# Mutations in a nanobody against a Burkholderiaceae surface antigen domain-containing protein

Target, a surface antigen domain-containing protein from Burkholderiaceae: MTRHPLLRTTLLCAALLAPAAPAFAYLDTFIHGTVIGNMSQKESASLAQSVGKVLNDGTDGTMAPWTSPAQGKRKPIEGQLTPLRSKTDKGQSCRQLKMQLRRADQEDNWTGWFCKQSDGRWRSRKVADD

Starting nanobody binder (numbered sequentially, not by an antibody scheme): EVQLVESGGGQVETGGSLRLSCQASGSTDTPWFMAWFRQRPGKEREFVATINFDTGKTTYGSSVKGRFTISRDNAKSTVYLQMNSLKPEDTAVYYCYALGEWGSSWGQGTQVTVSS

Predicted complex (target, then binder):
Amino acid sequence: MTRHPLLRTTLLCAALLAPAAPAFAYLDTFIHGTVIGNMSQKESASLAQSVGKVLNDGTDGTMAPWTSPAQGKRKPIEGQLTPLRSKTDKGQSCRQLKMQLRRADQEDNWTGWFCKQSDGRWRSRKVADD
Amino acid sequence: EVQLVESGGGQVETGGSLRLSCQASGSTDTPWFMAWFRQRPGKEREFVATINFDTGKTTYGSSVKGRFTISRDNAKSTVYLQMNSLKPEDTAVYYCYALGEWGSSWGQGTQVTVSS
């Protein structure tokens, strides 16, 4: 006669926490960001120099920090510049760069490819994926 | 330093369309990004649209999404902003922006006025 083992099936909804990171590495978004739009010329020139240094000297997968130069009472921008991949494309050395910028509560994120030109300059362009 | 030359601003009735253009000149450097910002009367400058030259990916401000389209000329450092279904609240000075190895550049701005 009748059994009642109350199995409390604690369906913990194990939320399937897929790692969200790699599929979104290509999101270019200024959706919430006014960081780039509010940069001074001094700040943007400093960022461009740091991008060039990371593209020339950085190790894939290694984040290089950048902080904007002091400029009066302007709150600093903190940046994270990470080369993600390197390949040769159309005879050029190319690198994929992730750039994350934050000033106060505003954040910009960008990911894209740069290819080294014969004059040593880096140019943003499409690079075919393998 | 790269100079940005904007064109295509003007006055239009509500529901109308305008197309803005911005061309980078004065340097052989290709921008990494080009974007449109605007400043409405009495408001802070706000993001409108950008296009990534590497991926072709576009991003829009929430107030213009579905009505404005940013595009580029692949052979030139030029961007366009097609503005459709214009509203009086789109009245603003529209600025072109470029970021590249030189740093950043802003255009002088072009006025867009949307009348009732």

All structures and mutation effects were inferred from computational predictions, and none was measured.

1. With T30E+D54R in the binder, the complex was predicted to be less stable than with the starting design, which remained the running best. T30 in CDR1 had grazed target R123, and D54 in CDR2 had packed against target G112, W113 and R125. The mutant had no reliable pose. An arginine beside target R125 may have been repelled, but the two mutations could not be separated.

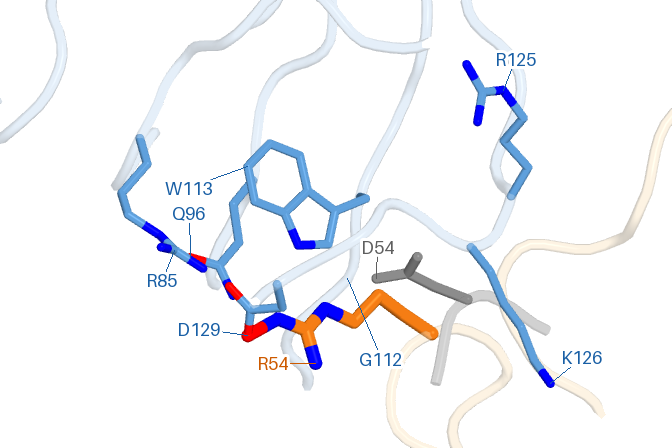
D54R near target G112, W113, R125 and K126, with the old side chain gray, the new one orange and target residues blue. Dashes in these pictures mark polar contacts in a single prediction; the discussion ignores those that don't recur across predictions.

2. Following L99F, the modelled complex was far more stable, and this mutant became the running best. The CDR3 leucine had only brushed target S44, whereas phenylalanine packed against target S44, L47 and A48. The broader ring probably covered helix surface that leucine could not reach. Binder T59 also gained contact with target T29.

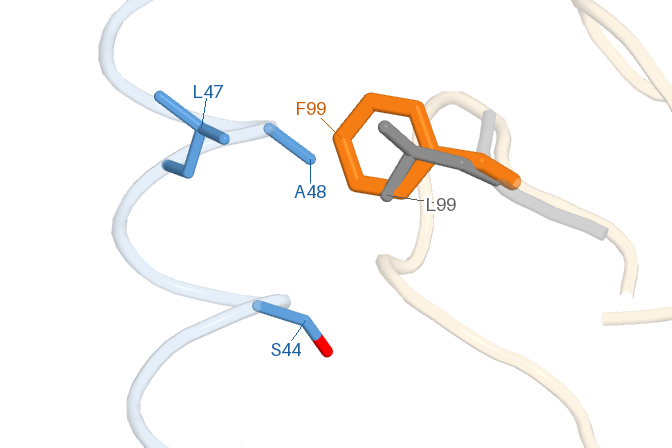
L99F with target S44, L47 and A48.

3. Computationally, the binder carrying S104W bound far less favorably than the running best. S104 in CDR3 had hydrogen-bonded to target S44 through both backbone and side chain. No dependable pose emerged for the mutant, suggesting that a large, rigid indole fitted poorly at this polar spot.

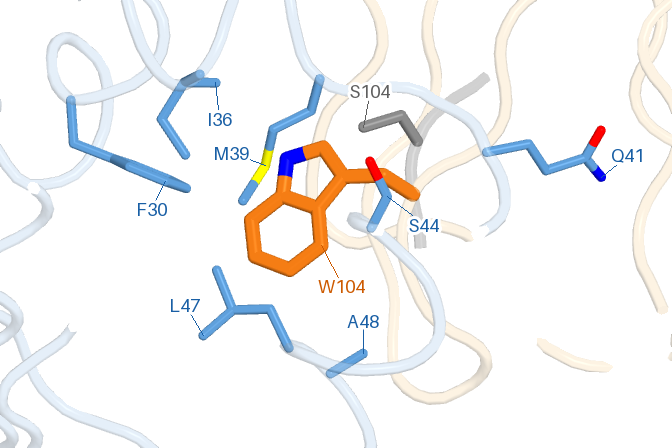
S104W with target I36, M39, Q41 and S44.

4. The W32V mutant greatly underperformed the running best in predicted binding. W32 in CDR1 had packed against target A48, V51, F114 and S124 and hydrogen-bonded to the backbone of target W122. The mutant could not be placed with confidence. Valine was probably too small to span this largely hydrophobic patch, and its side chain cannot donate a hydrogen bond.

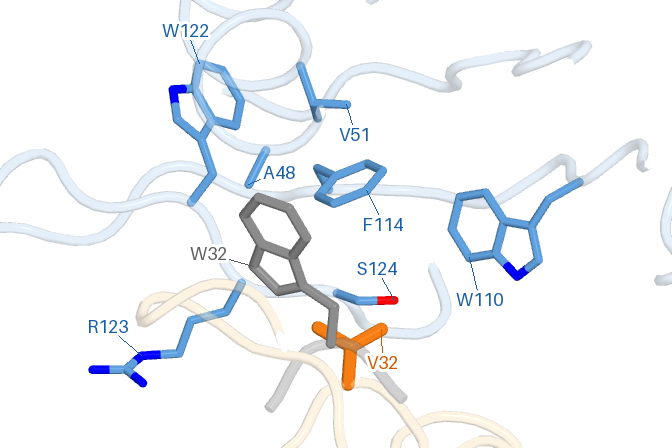
W32V laid onto the earlier design's pose, with target A48, V51, F114 and W122.

5. With G100M, the complex was predicted to be about as stable as before, and the running best was kept. Methionine at this CDR3 position made only the marginal contact with target A48 that glycine had made. The pose shifted and binder D54 lost its packing on target R125. The added side chain apparently found little to grip.

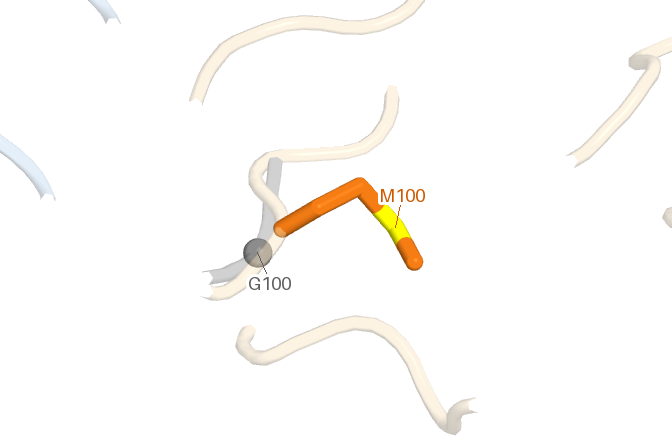
G100M, with no target residue close enough to be drawn.

6. Following W32M, the modelled complex was far less stable, and its pose was uncertain. Methionine is longer than valine but lacks the flat ring and NH group of tryptophan. Together, the two mutants suggested that hydrophobicity alone could not replace the packing around target F114 and the hydrogen bond to target W122.

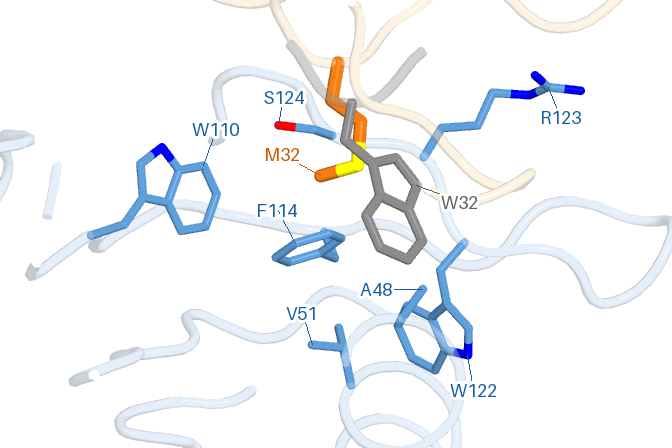
W32M laid onto the earlier design's pose, with target A48, V51, F114 and W122.

7. Computationally, the binder carrying G103L+S104P bound far less favorably than the running best. G103 in CDR3 had lightly touched target S44, A45 and A48. In a different pose, leucine packed against target I36, M39, S44 and A48. Proline packed on target I36 and kept the backbone hydrogen bond to target S44, but lost the side-chain bond. The added packing may have come at the cost of a distorted loop, although neither mutation was isolated.

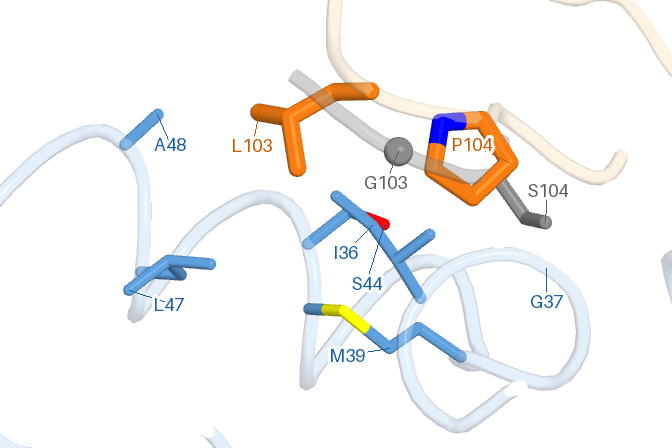
G103L+S104P with target I36, M39, S44 and A48, the old binder laid onto the new pose.

8. The D54L mutant underperformed the running best in predicted binding. Leucine packed against target R125 as aspartate had, while framework F47 of the binder lost contact with target G33. A negative charge may suit the neighborhood of target R125 and K126, consistent with the first mutant, although no salt bridge from D54 was seen.

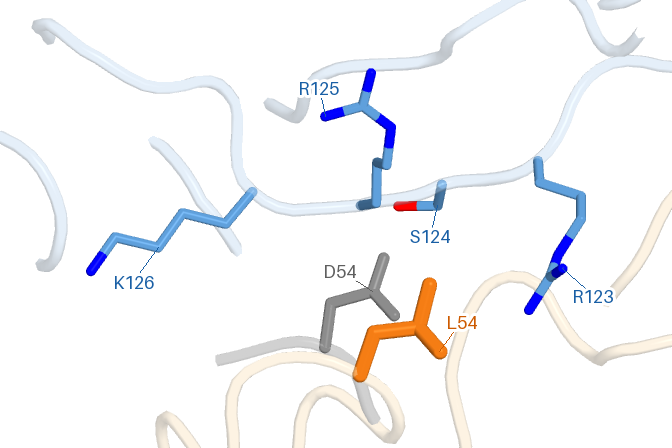
D54L with target R123, S124, R125 and K126.

9. With F99M, the complex was predicted to be far less stable. Phenylalanine had rested on target S44, L47 and A48, and the methionine mutant yielded no trustworthy pose. Since leucine had also fared much worse here, the helix appeared to favor an aromatic ring over an aliphatic chain.

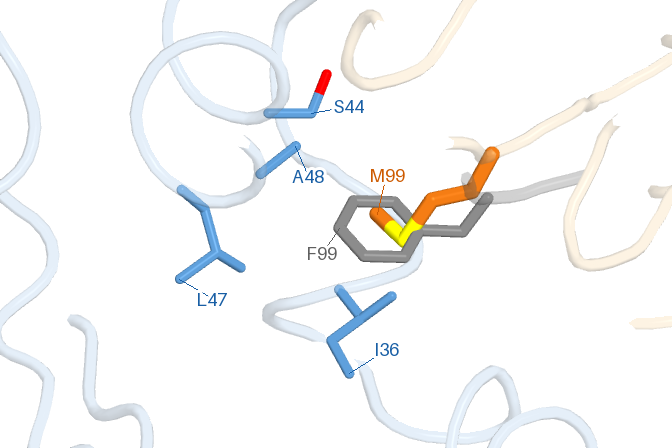
F99M with target I36, S44, L47 and A48.

10. Following G103S, the modelled complex was far less stable and had no well-defined pose. The glycine had lain close to target S44, A45 and A48. Even a small side chain may have crowded this helix or disfavored a loop conformation available to glycine, which would also fit the result for G103L+S104P.

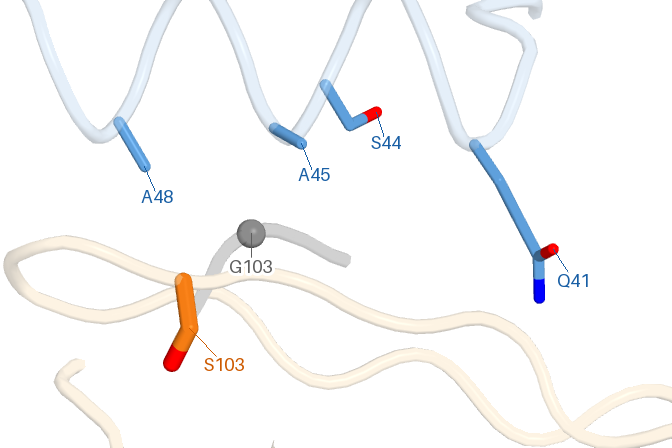
G103S with target Q41, S44, A45 and A48.

11. Computationally, the binder carrying T30Y+Y97W bound comparably to the running best, and neither mutation was kept. Tyrosine turned the faint CDR1 contact with target R123 into packing, and tryptophan extended the CDR3 contact from target I36 to target G37 as well. As the pose shifted, binder F33 gained contact with target M99, but binder F47 and T59 lost target G33 and T29, respectively. The gains and losses may have cancelled.

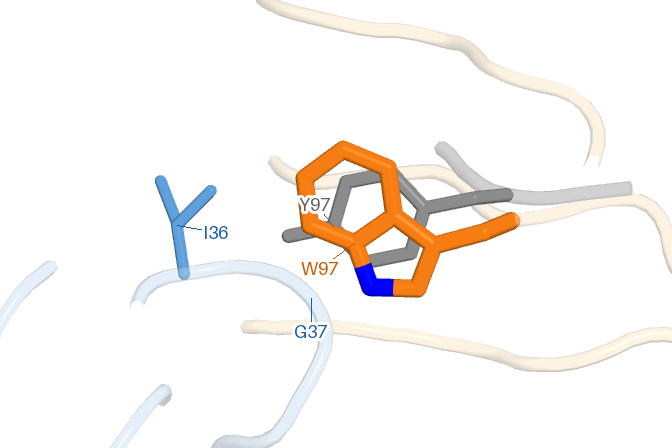
Y97W with target I36 and G37.

12. The T30F+S104G mutant roughly matched the running best in predicted binding and was not carried forward. Phenylalanine packed on target R123, and binder T28 gained hydrogen bonds to target R121. Glycine kept only the backbone hydrogen bond to target S44. Either the serine hydroxyl mattered little or the CDR1 gains offset its loss.

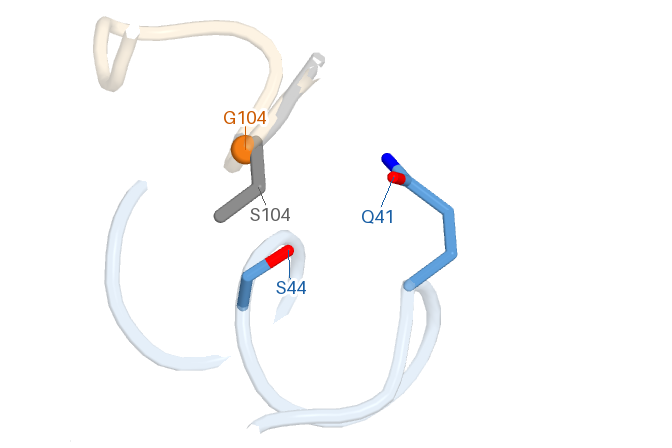
S104G with target Q41 and S44.

13. With Y97R, the complex was predicted to be far less stable. Arginine exchanged the packing on target I36 for hydrogen bonds to the backbone of target G37 and M39. In the shifted pose, binder F99 gained contact with target I36 and G37, but the binder lost its W32 hydrogen bond and its D54 and T59 packing. A charged group was probably a poor substitute for a ring against this hydrophobic residue.

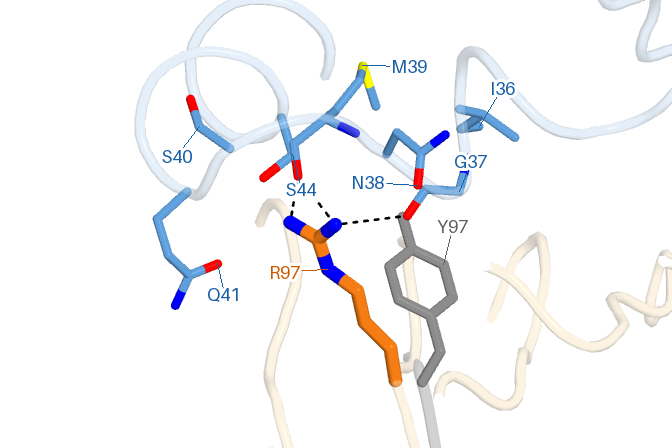
Y97R with target I36, G37 and M39.

14. Following S104Q, the modelled complex was more stable, and this mutant became the running best. Glutamine kept the backbone hydrogen bond to target S44 and, in place of the serine side-chain bond, hydrogen-bonded to the backbone of target M39 and packed on target M39 and S44. The pose shifted, bringing binder F99 against target M39 while binder F47 and T59 lost their contacts. A slender side chain with a polar tip apparently supplied reach without the bulk of tryptophan.

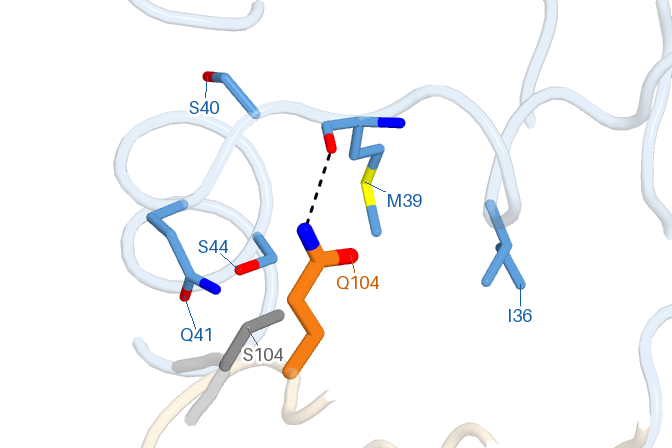
S104Q with target I36, M39, Q41 and S44.

15. Computationally, the binder carrying F53L bound less favorably than the running best. Neither residue at this CDR2 position made a consistent contact with the target, although the pose shifted. The contacts did not explain the loss.

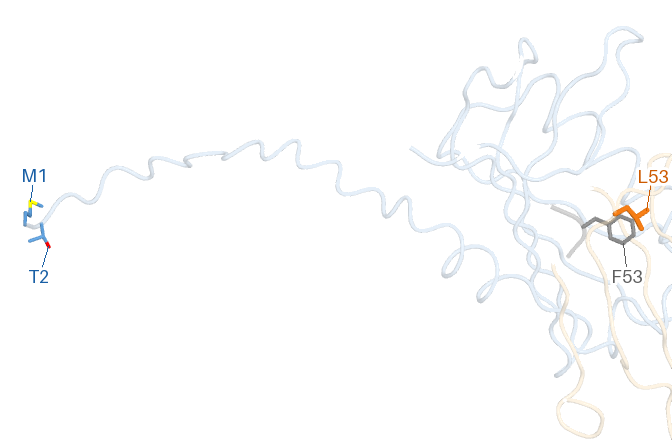
F53L with target M1 and T2.

16. The G100R mutant greatly underperformed the running best in predicted binding and gave no reliable pose. Glycine had only grazed target A48. Because methionine had been tolerated in an earlier background, the positive charge, perhaps unwelcome beside binder E101 and its partner, target R121, was a likelier cause than length alone.

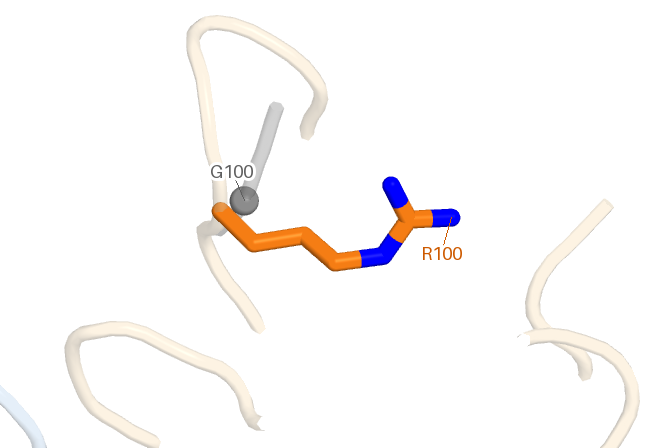
G100R laid onto the earlier design's pose, with no target residue close enough to be drawn.

17. With F33I+T55S, the complex was predicted to be more stable, and both mutations entered the running best. In CDR1, F33 had packed on target I36, whereas isoleucine packed on target W110. Position 55 in CDR2 had no persistent contact before or after. The pose shifted so that binder F47 packed on target H32 and G33 and binder N52 hydrogen-bonded to the backbone of target T111, while binder E101 lost packing on target R121. This reseating may explain the gain, but neither mutation could be credited alone.

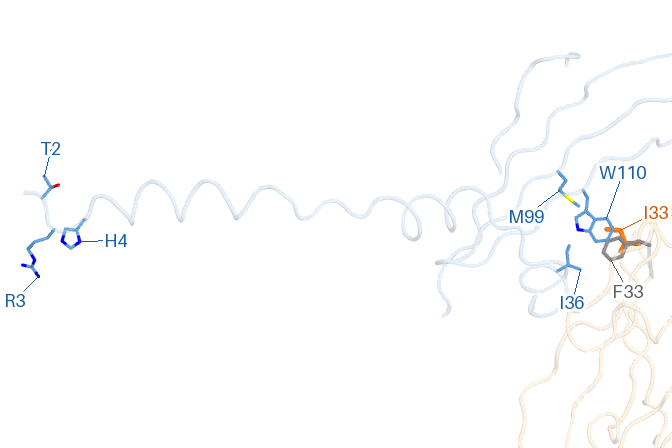
F33I with target I36, M99 and W110.

18. Following F53M+Q104N, the modelled complex was far less stable, and the running best was kept. Binder F53 had by now come to brush target S124, R125 and K126, whereas methionine made no lasting contact. Asparagine retained the hydrogen bonds to target M39 and S44 and added another to S44, but no longer packed on M39. The pose shifted, and the binder lost the W32 hydrogen bond to target W122, F37 packing on target G33 and F99 packing on target A48. Either the shorter amide or the missing ring could have been responsible.

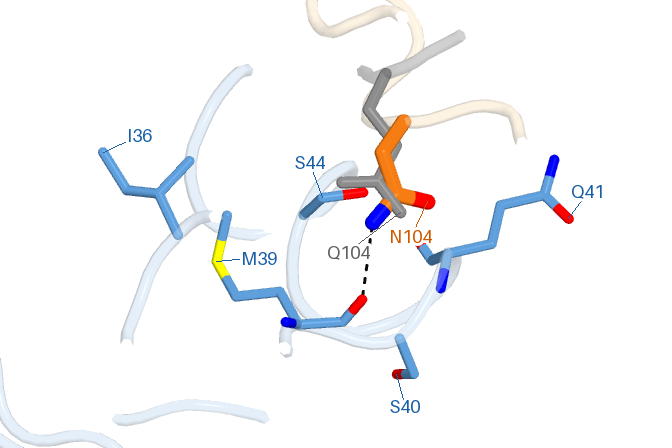
Q104N with target I36, M39, Q41 and S44.

The best design overall carried F33I+T55S+L99F+S104Q. It had a confidently modelled interface and was predicted to bind far better than the starting nanobody.

Final sequence: EVQLVESGGGQVETGGSLRLSCQASGSTDTPWIMAWFRQRPGKEREFVATINFDSGKTTYGSSVKGRFTISRDNAKSTVYLQMNSLKPEDTAVYYCYAFGEWGQSWGQGTQVTVSS

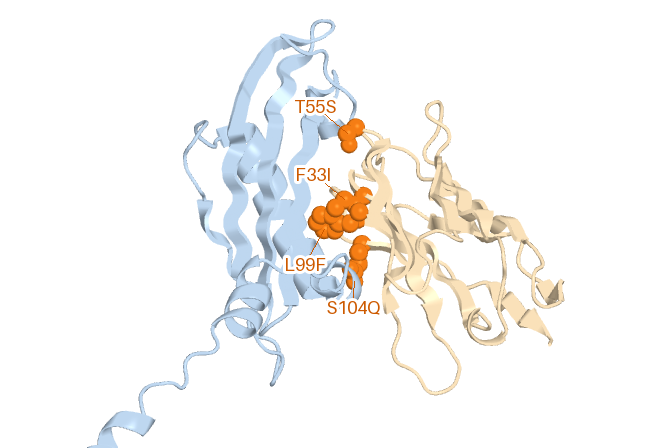
The final complex, with the target pale blue, the binder pale orange and side chains that differ from the start as orange spheres.

For this target, the predictions favored aromatic rings at three binder positions: W32 against target A48, V51 and F114, with a hydrogen bond to target W122; F99 against target M39, S44, L47 and A48; and Y97 against target I36. They also favored glutamine at binder position 104, reaching the target M39 backbone, and glycine at 103 beside the helix. Binder I33 on target W110 was favored together with S55.

Acidic binder residues faced the target's arginines, with D54 beside target R125, and D29 and E101 forming salt bridges to target R121, although those two were never varied. Binder framework residues F37, F47 and W106 covered target H32, G33 and G37. The predictions disfavored aliphatic replacements at binder positions 32, 53 and 99, a side chain at 103, tryptophan at 104, arginine at 97 or 100, and loss of the aspartate at 54.